Engineer: The target is the protein with UniProt accession O67189: METTIFQFQKTFFTKPPKERVFVLHGEEQYLIRTFLSKLKEKYGENYTVLWGDEISEEEFYTALSETSIFGGSKEKAVVIYNFGDFLKKLGRKKKEKERLIKVLRNVKSNYVFIVYDAKLQKQELSSEPLKSVASFGGIVVANRLSKERIKQLVLKKFKEKGINVENDALEYLLQLTGYNLMELKLEVEKLIDYASEKKILTLDEVKRVAFSVSENVNVFEFVDLLLLKDYEKALKVLDSLISFGIHPLQIMKILSSYALKLYTLKRLEEKGEDLNKAMESVGIKNNFLKMKFKSYLKANSKEDLKNLILSLQRIDAFSKLYFQDTVQLLRDFLTSRLEREVVKNTSHGG

The starting nanobody, numbered sequentially: QVQLQESGGGLVQPGGSLRLSCAASGFTFSEYEMTWVRQAPGEGREWVSQISMSGGETYYADSVKGRFTIARDNVKNTLYLLMDSLKSDDTAVYYCAREMWDWEHESYWDHWGQGTQVTVSS

The predicted pose of the binder on its target:
Amino acid sequence: METTIFQFQKTFFTKPPKERVFVLHGEEQYLIRTFLSKLKEKYGENYTVLWGDEISEEEFYTALSETSIFGGSKEKAVVIYNFGDFLKKLGRKKKEKERLIKVLRNVKSNYVFIVYDAKLQKQELSSEPLKSVASFGGIVVANRLSKERIKQLVLKKFKEKGINVENDALEYLLQLTGYNLMELKLEVEKLIDYASEKKILTLDEVKRVAFSVSENVNVFEFVDLLLLKDYEKALKVLDSLISFGIHPLQIMKILSSYALKLYTLKRLEEKGEDLNKAMESVGIKNNFLKMKFKSYLKANSKEDLKNLILSLQRIDAFSKLYFQDTVQLLRDFLTSRLEREVVKNTSHGG
Amino acid sequence: QVQLQESGGGLVQPGGSLRLSCAASGFTFSEYEMTWVRQAPGEGREWVSQISMSGGETYYADSVKGRFTIARDNVKNTLYLLMDSLKSDDTAVYYCAREMWDWEHESYWDHWGQGTQVTVSS
Repeated sequence: METTIFQFQKTFFTKPPKERVFVLHGEEQYLIRTFLSKLKEKYGENYTVLWGDEISEEEFYTALSETSIFGGSKEKAVVIYNFGDFLKKLGRKKKEKERLIKVLRNVKSNYVFIVYDAKLQKQELSSEPLKSVASFGGIVVANRLSKERIKQLVLKKFKEKGINVENDALEYLLQLTGYNLMELKLEVEKLIDYASEKKILTLDEVKRVAFSVSENVNVFEFVDLLLLKDYEKALKVLDSLISFGIHPLQIMKILSSYALKLYTLKRLEEKGEDLNKAMESVGIKNNFLKMKFKSYLKANSKEDLKNLILSLQRIDAFSKLYFQDTVQLLRDFLTSRLEREVVKNTSHGG
Repeated sequence: QVQLQESGGGLVQPGGSLRLSCAASGFTFSEYEMTWVRQAPGEGREWVSQISMSGGETYYADSVKGRFTIARDNVKNTLYLLMDSLKSDDTAVYYCAREMWDWEHESYWDHWGQGTQVTVSS
């Protein structure tokens, strides 16, 4: 089947289709991440992530066929990143591609989600194995929302709280974030808190709050320090954010968004894409943000970004079990990273 | 205010054809994905087809693929459903709906027309 993320989101969790293998792709990656977040919530311990650039053929095929005995359910949700890299490991051998297609066709107990970080071209969708997946499974596209719809979404959010936003303030906010849905959600929530008593937002106020690197702490300062590997200062900023009442979920969402964008940019650079255009393709259009992301790319390897993404997924999973505090899990993560840096700096055996 | 007005339904024999229209007003039509949904008597709503804002991408339920064609005219603010090779199972009230998304509700249809009846009888 071929469908949109809008239709897929409406049906998968209530009346799932008969198909077991799905390709998720598109320009609006936030919609894919939102779907995967709900998937992870549903499957819990039965939610498994595979990295196609790291896993062997045998481990990959075993994971697709393996059933779970945990949680009373036998089915798993298997999420595959970097499937293109897995295909490169198979090489040009026709028999290996035929084996892969056979394994994917025969998935019976599990759901398999092959996740792409961009919109696939018609040529890619017409090529094996995706051509075969389109016949026995599903292709799900997450297309970009229009700028006008994003603008109206933001206006609605302010209106629901009784806040009047001047038109130039709104346009500035949209341009600052590059119409990025995750960043807009977080900036809008921050501005709502700021304007909770006054009920009006002017351009000067948006410029001050959205760009404020004052002596007061904000989530972007924390993310900046973490991504530049200043873990000691990041720990101090984290403590300040919590004392100011910043919601841990807001911190996690921003950090996860940046990590995924940086990982995508690493992959686009490997493909020879112009960095400036690549940044715009992931919603980074502001010149200040472009400069910051260039610094983050210099400070972090592709492996660093994978490990960060995995760590954030673990923190989210443990916090949902009601036994672990998200703030403490973040603190433990940073403390572990800081201790690793100290050992590295005092040891030459690395 | 957002208004959607379906028309073009009727009684048709199996294997026949119909063209449904949906006139849109009160919003910038070209900025929204549009959807056809149908509801048979005593049944839930069934998604039929969706079209992108430009009309360049079209999607169909497996039950209608190859028989139905969705189209739009952004100058006339009109959505169409061309239905060929109609079957008795296609008997339903057909609605056009505006596709919507937000952070709180995610994907949903926020406005509907009153519907147009399609009856396929042998």

Analyst: All structures and outcomes here are computed predictions, not measurements.

Engineer: Is the Q50M, E57N variant predicted to bind more strongly?

Analyst: No, it is predicted to bind more weakly, so the start remains the parent, the design we build on. Met50 still touches target Thr4 but loses Gln50's hydrogen bond to it. Asn57 gives up Glu57's salt bridge to target Lys119 and hydrogen bond to Asn143. Either swap could be responsible.

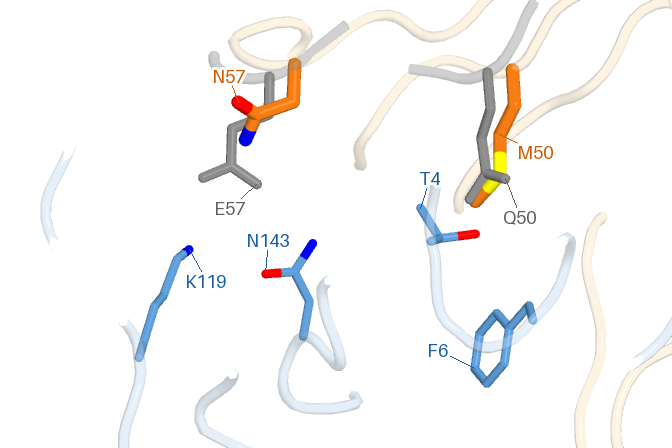
Q50M and E57N, with old side chains gray, new ones orange, and target Thr4, Phe6, Lys119 and Asn143 blue. In every panel, a dashed line is a polar contact in that particular model; the text follows the consensus of the predictions, so the two can differ.

Engineer: Do W103Q and E104K undermine what the parent does well?

Analyst: Yes, severely, in the prediction. Binder Trp103 lies against target Tyr30, Leu153, Lys157, Leu184 and Lys185, while binder Glu104 sits near the like-charged target Glu160. The variant cannot be placed reliably. Losing the large ring in the CDR3 loop is a plausible cause, but the charge reversal may contribute.

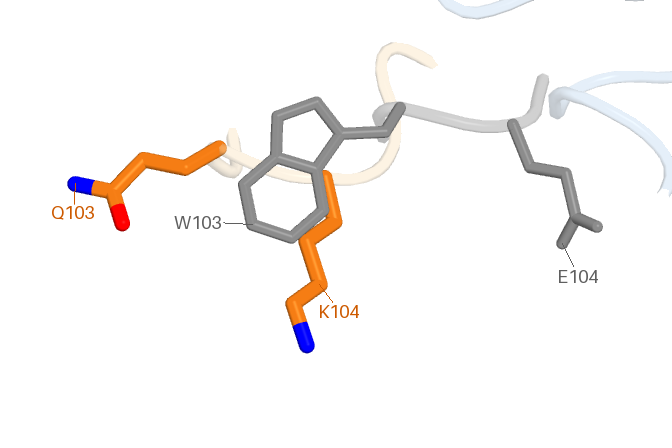
W103Q and E104K, with the old binder laid onto the new pose.

Engineer: If the binder carried W101I, would binding get stronger?

Analyst: No, predicted binding stays about the same, and the parent stays. In CDR3, Ile101 keeps the tryptophan's contacts with target Phe6, Leu145 and Leu153 but loses Tyr30, Leu31 and Leu181. A smaller hydrophobic side chain seems sufficient here.

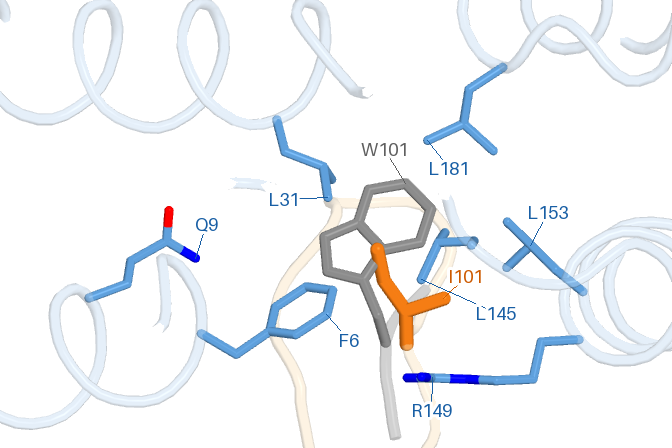
W101I among target Phe6, Leu31, Leu145, Leu153 and Leu181.

Engineer: Is the Q50E, H105F variant expected to bind more strongly?

Analyst: Yes, it is expected to, and it becomes the parent. In CDR3, His105 has no lasting contact, whereas Phe105 settles against target Tyr30, Leu31, Leu145, Leu153 and Leu181. Binder Trp103 also gains target Val154, Val188 and a hydrogen bond to Glu189. Glu50 only grazes target Thr4 and Gln7, without Gln50's hydrogen bond. Filling the hydrophobic patch probably helps, though the trial doesn't separate the swaps.

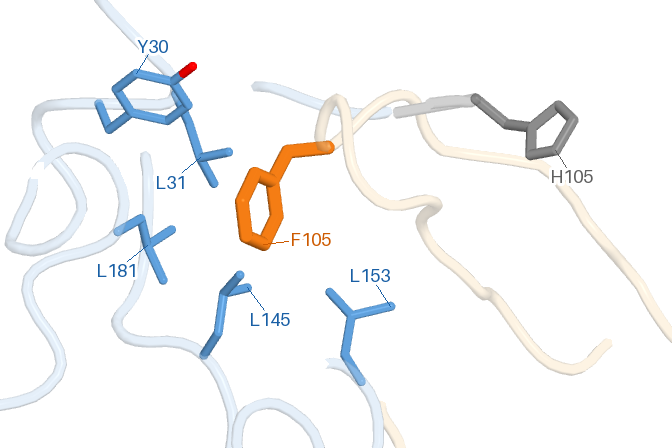
H105F beside target Tyr30, Leu31, Leu145, Leu153 and Leu181, with the old binder laid onto the new pose.

Engineer: Do E50D and F105H undermine this parent or build on it?

Analyst: They undermine it badly, leaving no trustworthy predicted pose. Asp50 shortens a side chain that hardly reaches the target, and His105 is more polar than the ring on the hydrophobic patch. Yet the start docks with His105, so that reversal may not be the whole explanation.

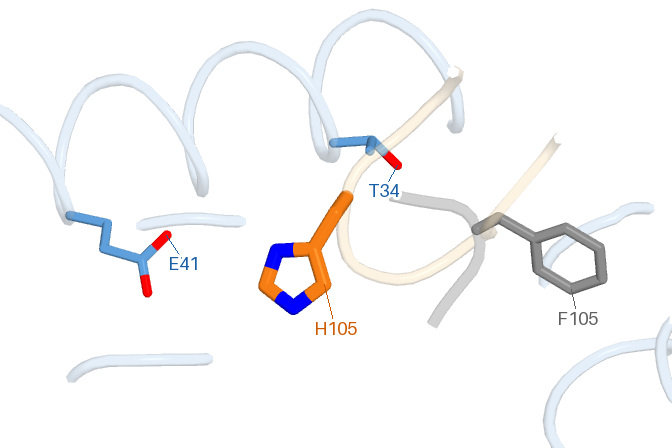
F105H near target Thr34 and Glu41, with the old binder laid onto the new pose.

Engineer: With E104L, would binding get stronger?

Analyst: No, it is predicted to weaken greatly. In this parent, binder Glu104 forms a salt bridge with target Lys185. Leucine cannot, and no dependable pose emerges. Since the swap stands alone, it suggests the acid matters here.

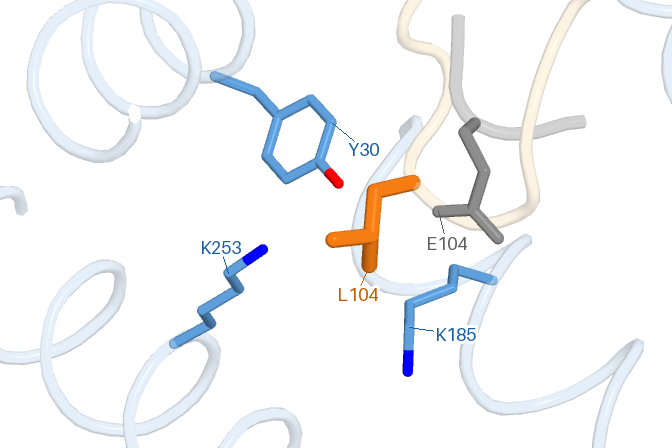
E104L with target Tyr30, Lys185 and Lys253.

Engineer: Is the F105V, S107V variant predicted to bind more tightly?

Analyst: No, the prediction is far weaker, with uncertain placement. Valine may be too short to cover the patch under binder Phe105. Binder Ser107 touches target Phe6 and hydrogen-bonds to Lys10, where a branched side chain might crowd. Either could explain the drop.

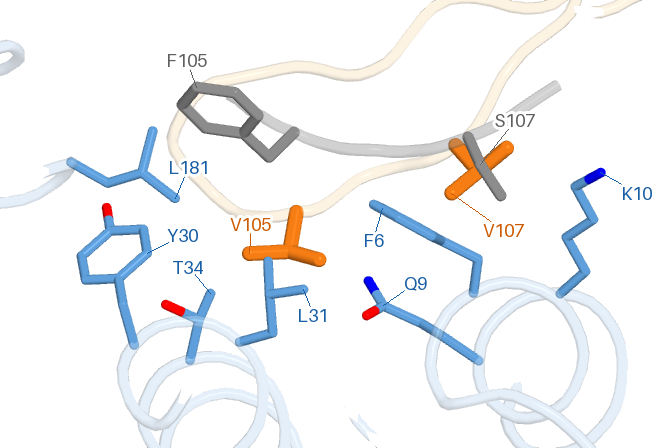
F105V and S107V with target Phe6, Lys10, Tyr30, Leu31 and Leu181.

Engineer: Do M53S and S107A undermine the parent or build on it?

Analyst: They build on it in the prediction, and both carry forward. In CDR2, Ser53 loses Met53's contact with target Ser146. Ala107 rests against target Phe6 and Lys10, with backbone hydrogen bonds to Gln9 and Lys10, and binder Thr35 gains a hydrogen bond to target Gln7. Alanine may let CDR3 sit more snugly, but the credit belongs to the pair.

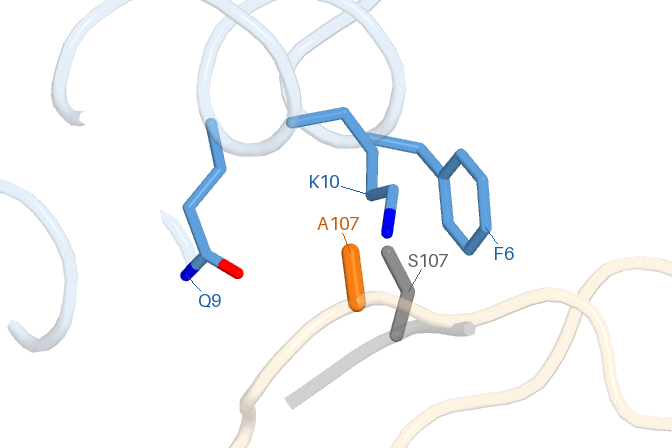
S107A beside target Phe6, Gln9 and Lys10.

Engineer: If the binder carried T35R, would binding strengthen?

Analyst: No, modelled binding weakens sharply. In CDR1, Arg35 loses the threonine's hydrogen bond to target Gln7 and finds no stable partner. The pose shifts, and binder Glu33 loses its salt bridge to target Arg149. A long, positive side chain probably doesn't fit here.

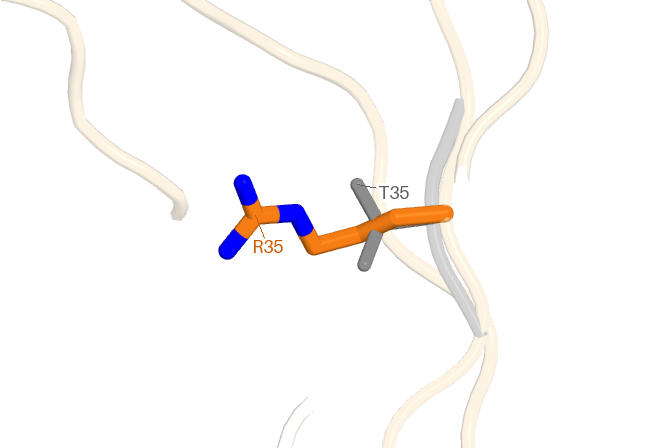
T35R, with the old binder laid onto the new pose.

Engineer: Is the E99A, W103E variant predicted to bind more strongly?

Analyst: No, it is predicted to bind far more weakly. In CDR3, Ala99 keeps target Phe6 but loses a hydrogen bond to Gln7. Glu103 abandons the tryptophan's contacts with target Leu153, Val154, Lys185, Val188 and Glu189, lying instead by Lys156, Lys157 and the like-charged Glu160. An acid seems ill suited to replacing that broad ring, though neither swap is isolated.

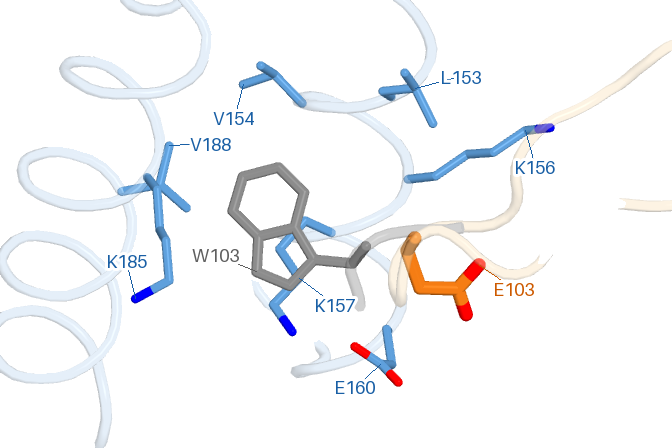
W103E with target Leu153, Val154, Lys157, Glu160, Lys185 and Val188.

Engineer: Does Y108T undermine what the parent does well?

Analyst: Yes, the predicted loss is large. In CDR3, Tyr108 hydrogen-bonds to target Lys156, while Thr108 makes no persistent contact, and contacts elsewhere rearrange. Threonine also has a hydroxyl, but presumably lacks the reach.

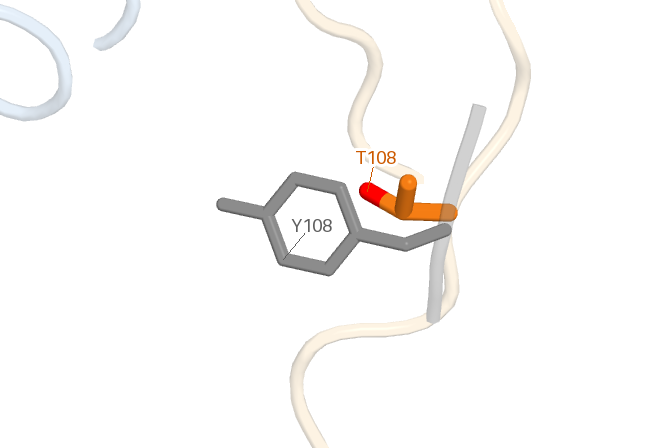
Y108T, with the old binder laid onto the new pose.

Engineer: With T35A, would binding get stronger?

Analyst: No, computed binding stays about level, and the parent is unchanged. Ala35 only brushes target Gln7, so the threonine's hydrogen bond seems dispensable. That suggests arginine's trouble comes from bulk or charge.

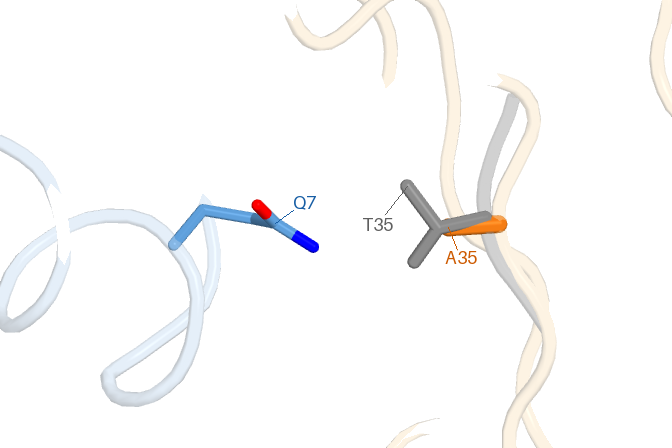
T35A beside target Gln7.

Engineer: Is the E31W, T35S variant expected to bind more strongly?

Analyst: Yes, a slight gain is expected, and it becomes the parent. In CDR1, Trp31 gives up Glu31's hydrogen bonds to target Ser146, keeps touching Glu148 and adds Gln152. Ser35 preserves the bond to target Gln7. Replacing an acid beside target Glu148 with a broad ring may help, but the swaps come together.

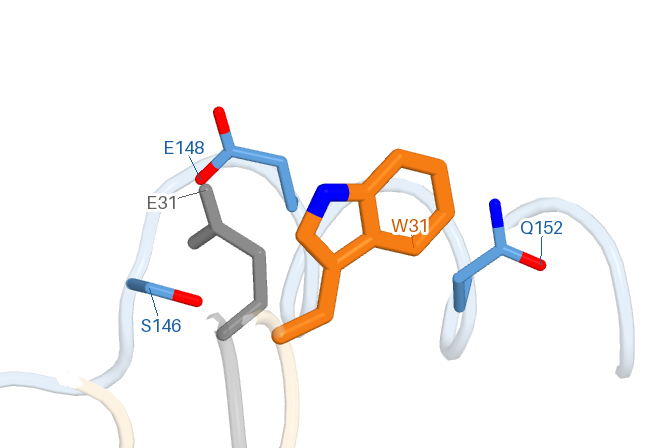
E31W with target Ser146, Glu148 and Gln152.

Engineer: Do Y108M and W109L undermine the parent or build on it?

Analyst: They undermine predicted binding, so neither is kept. Met108 loses the hydrogen bond to target Lys156 and just skims Phe6. Leu109 touches target Phe6 and Lys10, as Trp109 does. This fits a role for the tyrosine, though leucine's smaller surface could also cost something.

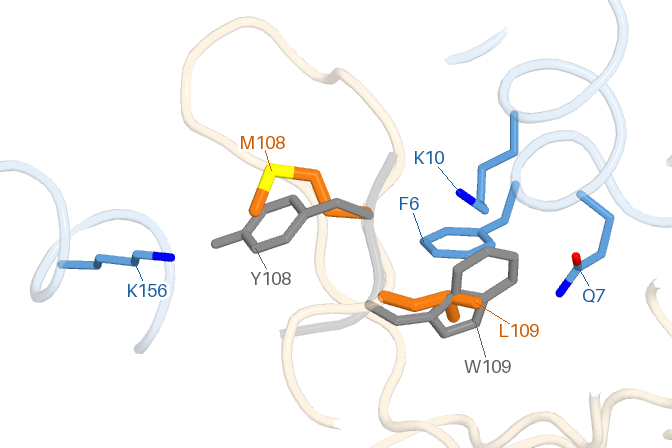
Y108M and W109L with target Phe6, Gln7, Lys10 and Lys156.

Engineer: Which design is best overall?

Analyst: The one carrying E31W, T35S, Q50E, M53S, H105F and S107A. It ranks far above the start, with a confidently predicted interface: QVQLQESGGGLVQPGGSLRLSCAASGFTFSWYEMSWVRQAPGEGREWVSEISSSGGETYYADSVKGRFTIARDNVKNTLYLLMDSLKSDDTAVYYCAREMWDWEFEAYWDHWGQGTQVTVSS

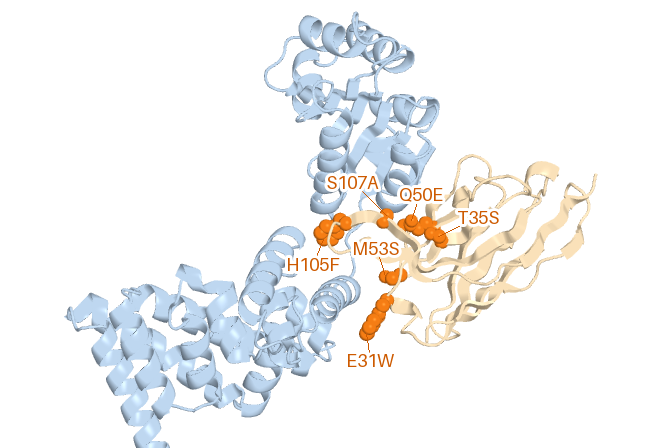
The final complex, with the target pale blue, the binder pale orange and side chains that differ from the start as orange spheres.

Engineer: What does this target want from a binder?

Analyst: The predictions favor a CDR3 that covers the hydrophobic faces of the target's helices, with Phe105 on target Tyr30, Leu31 and Leu181, and Trp103 on target Leu153, Val154 and Val188. The evidence for both rings comes from paired swaps. Binder position 101 accepts either tryptophan or isoleucine.

Around that core, single swaps support keeping binder Glu104, paired with target Lys185, and binder Tyr108, reaching target Lys156. The predictions also favor a small side chain at binder position 35 and, less certainly, alanine at 107 and glutamates at 50 and 57. They argue against arginine at 35, trading the rings at 103 and 105 for smaller or polar groups, removing the acid at 104, and shortening 108.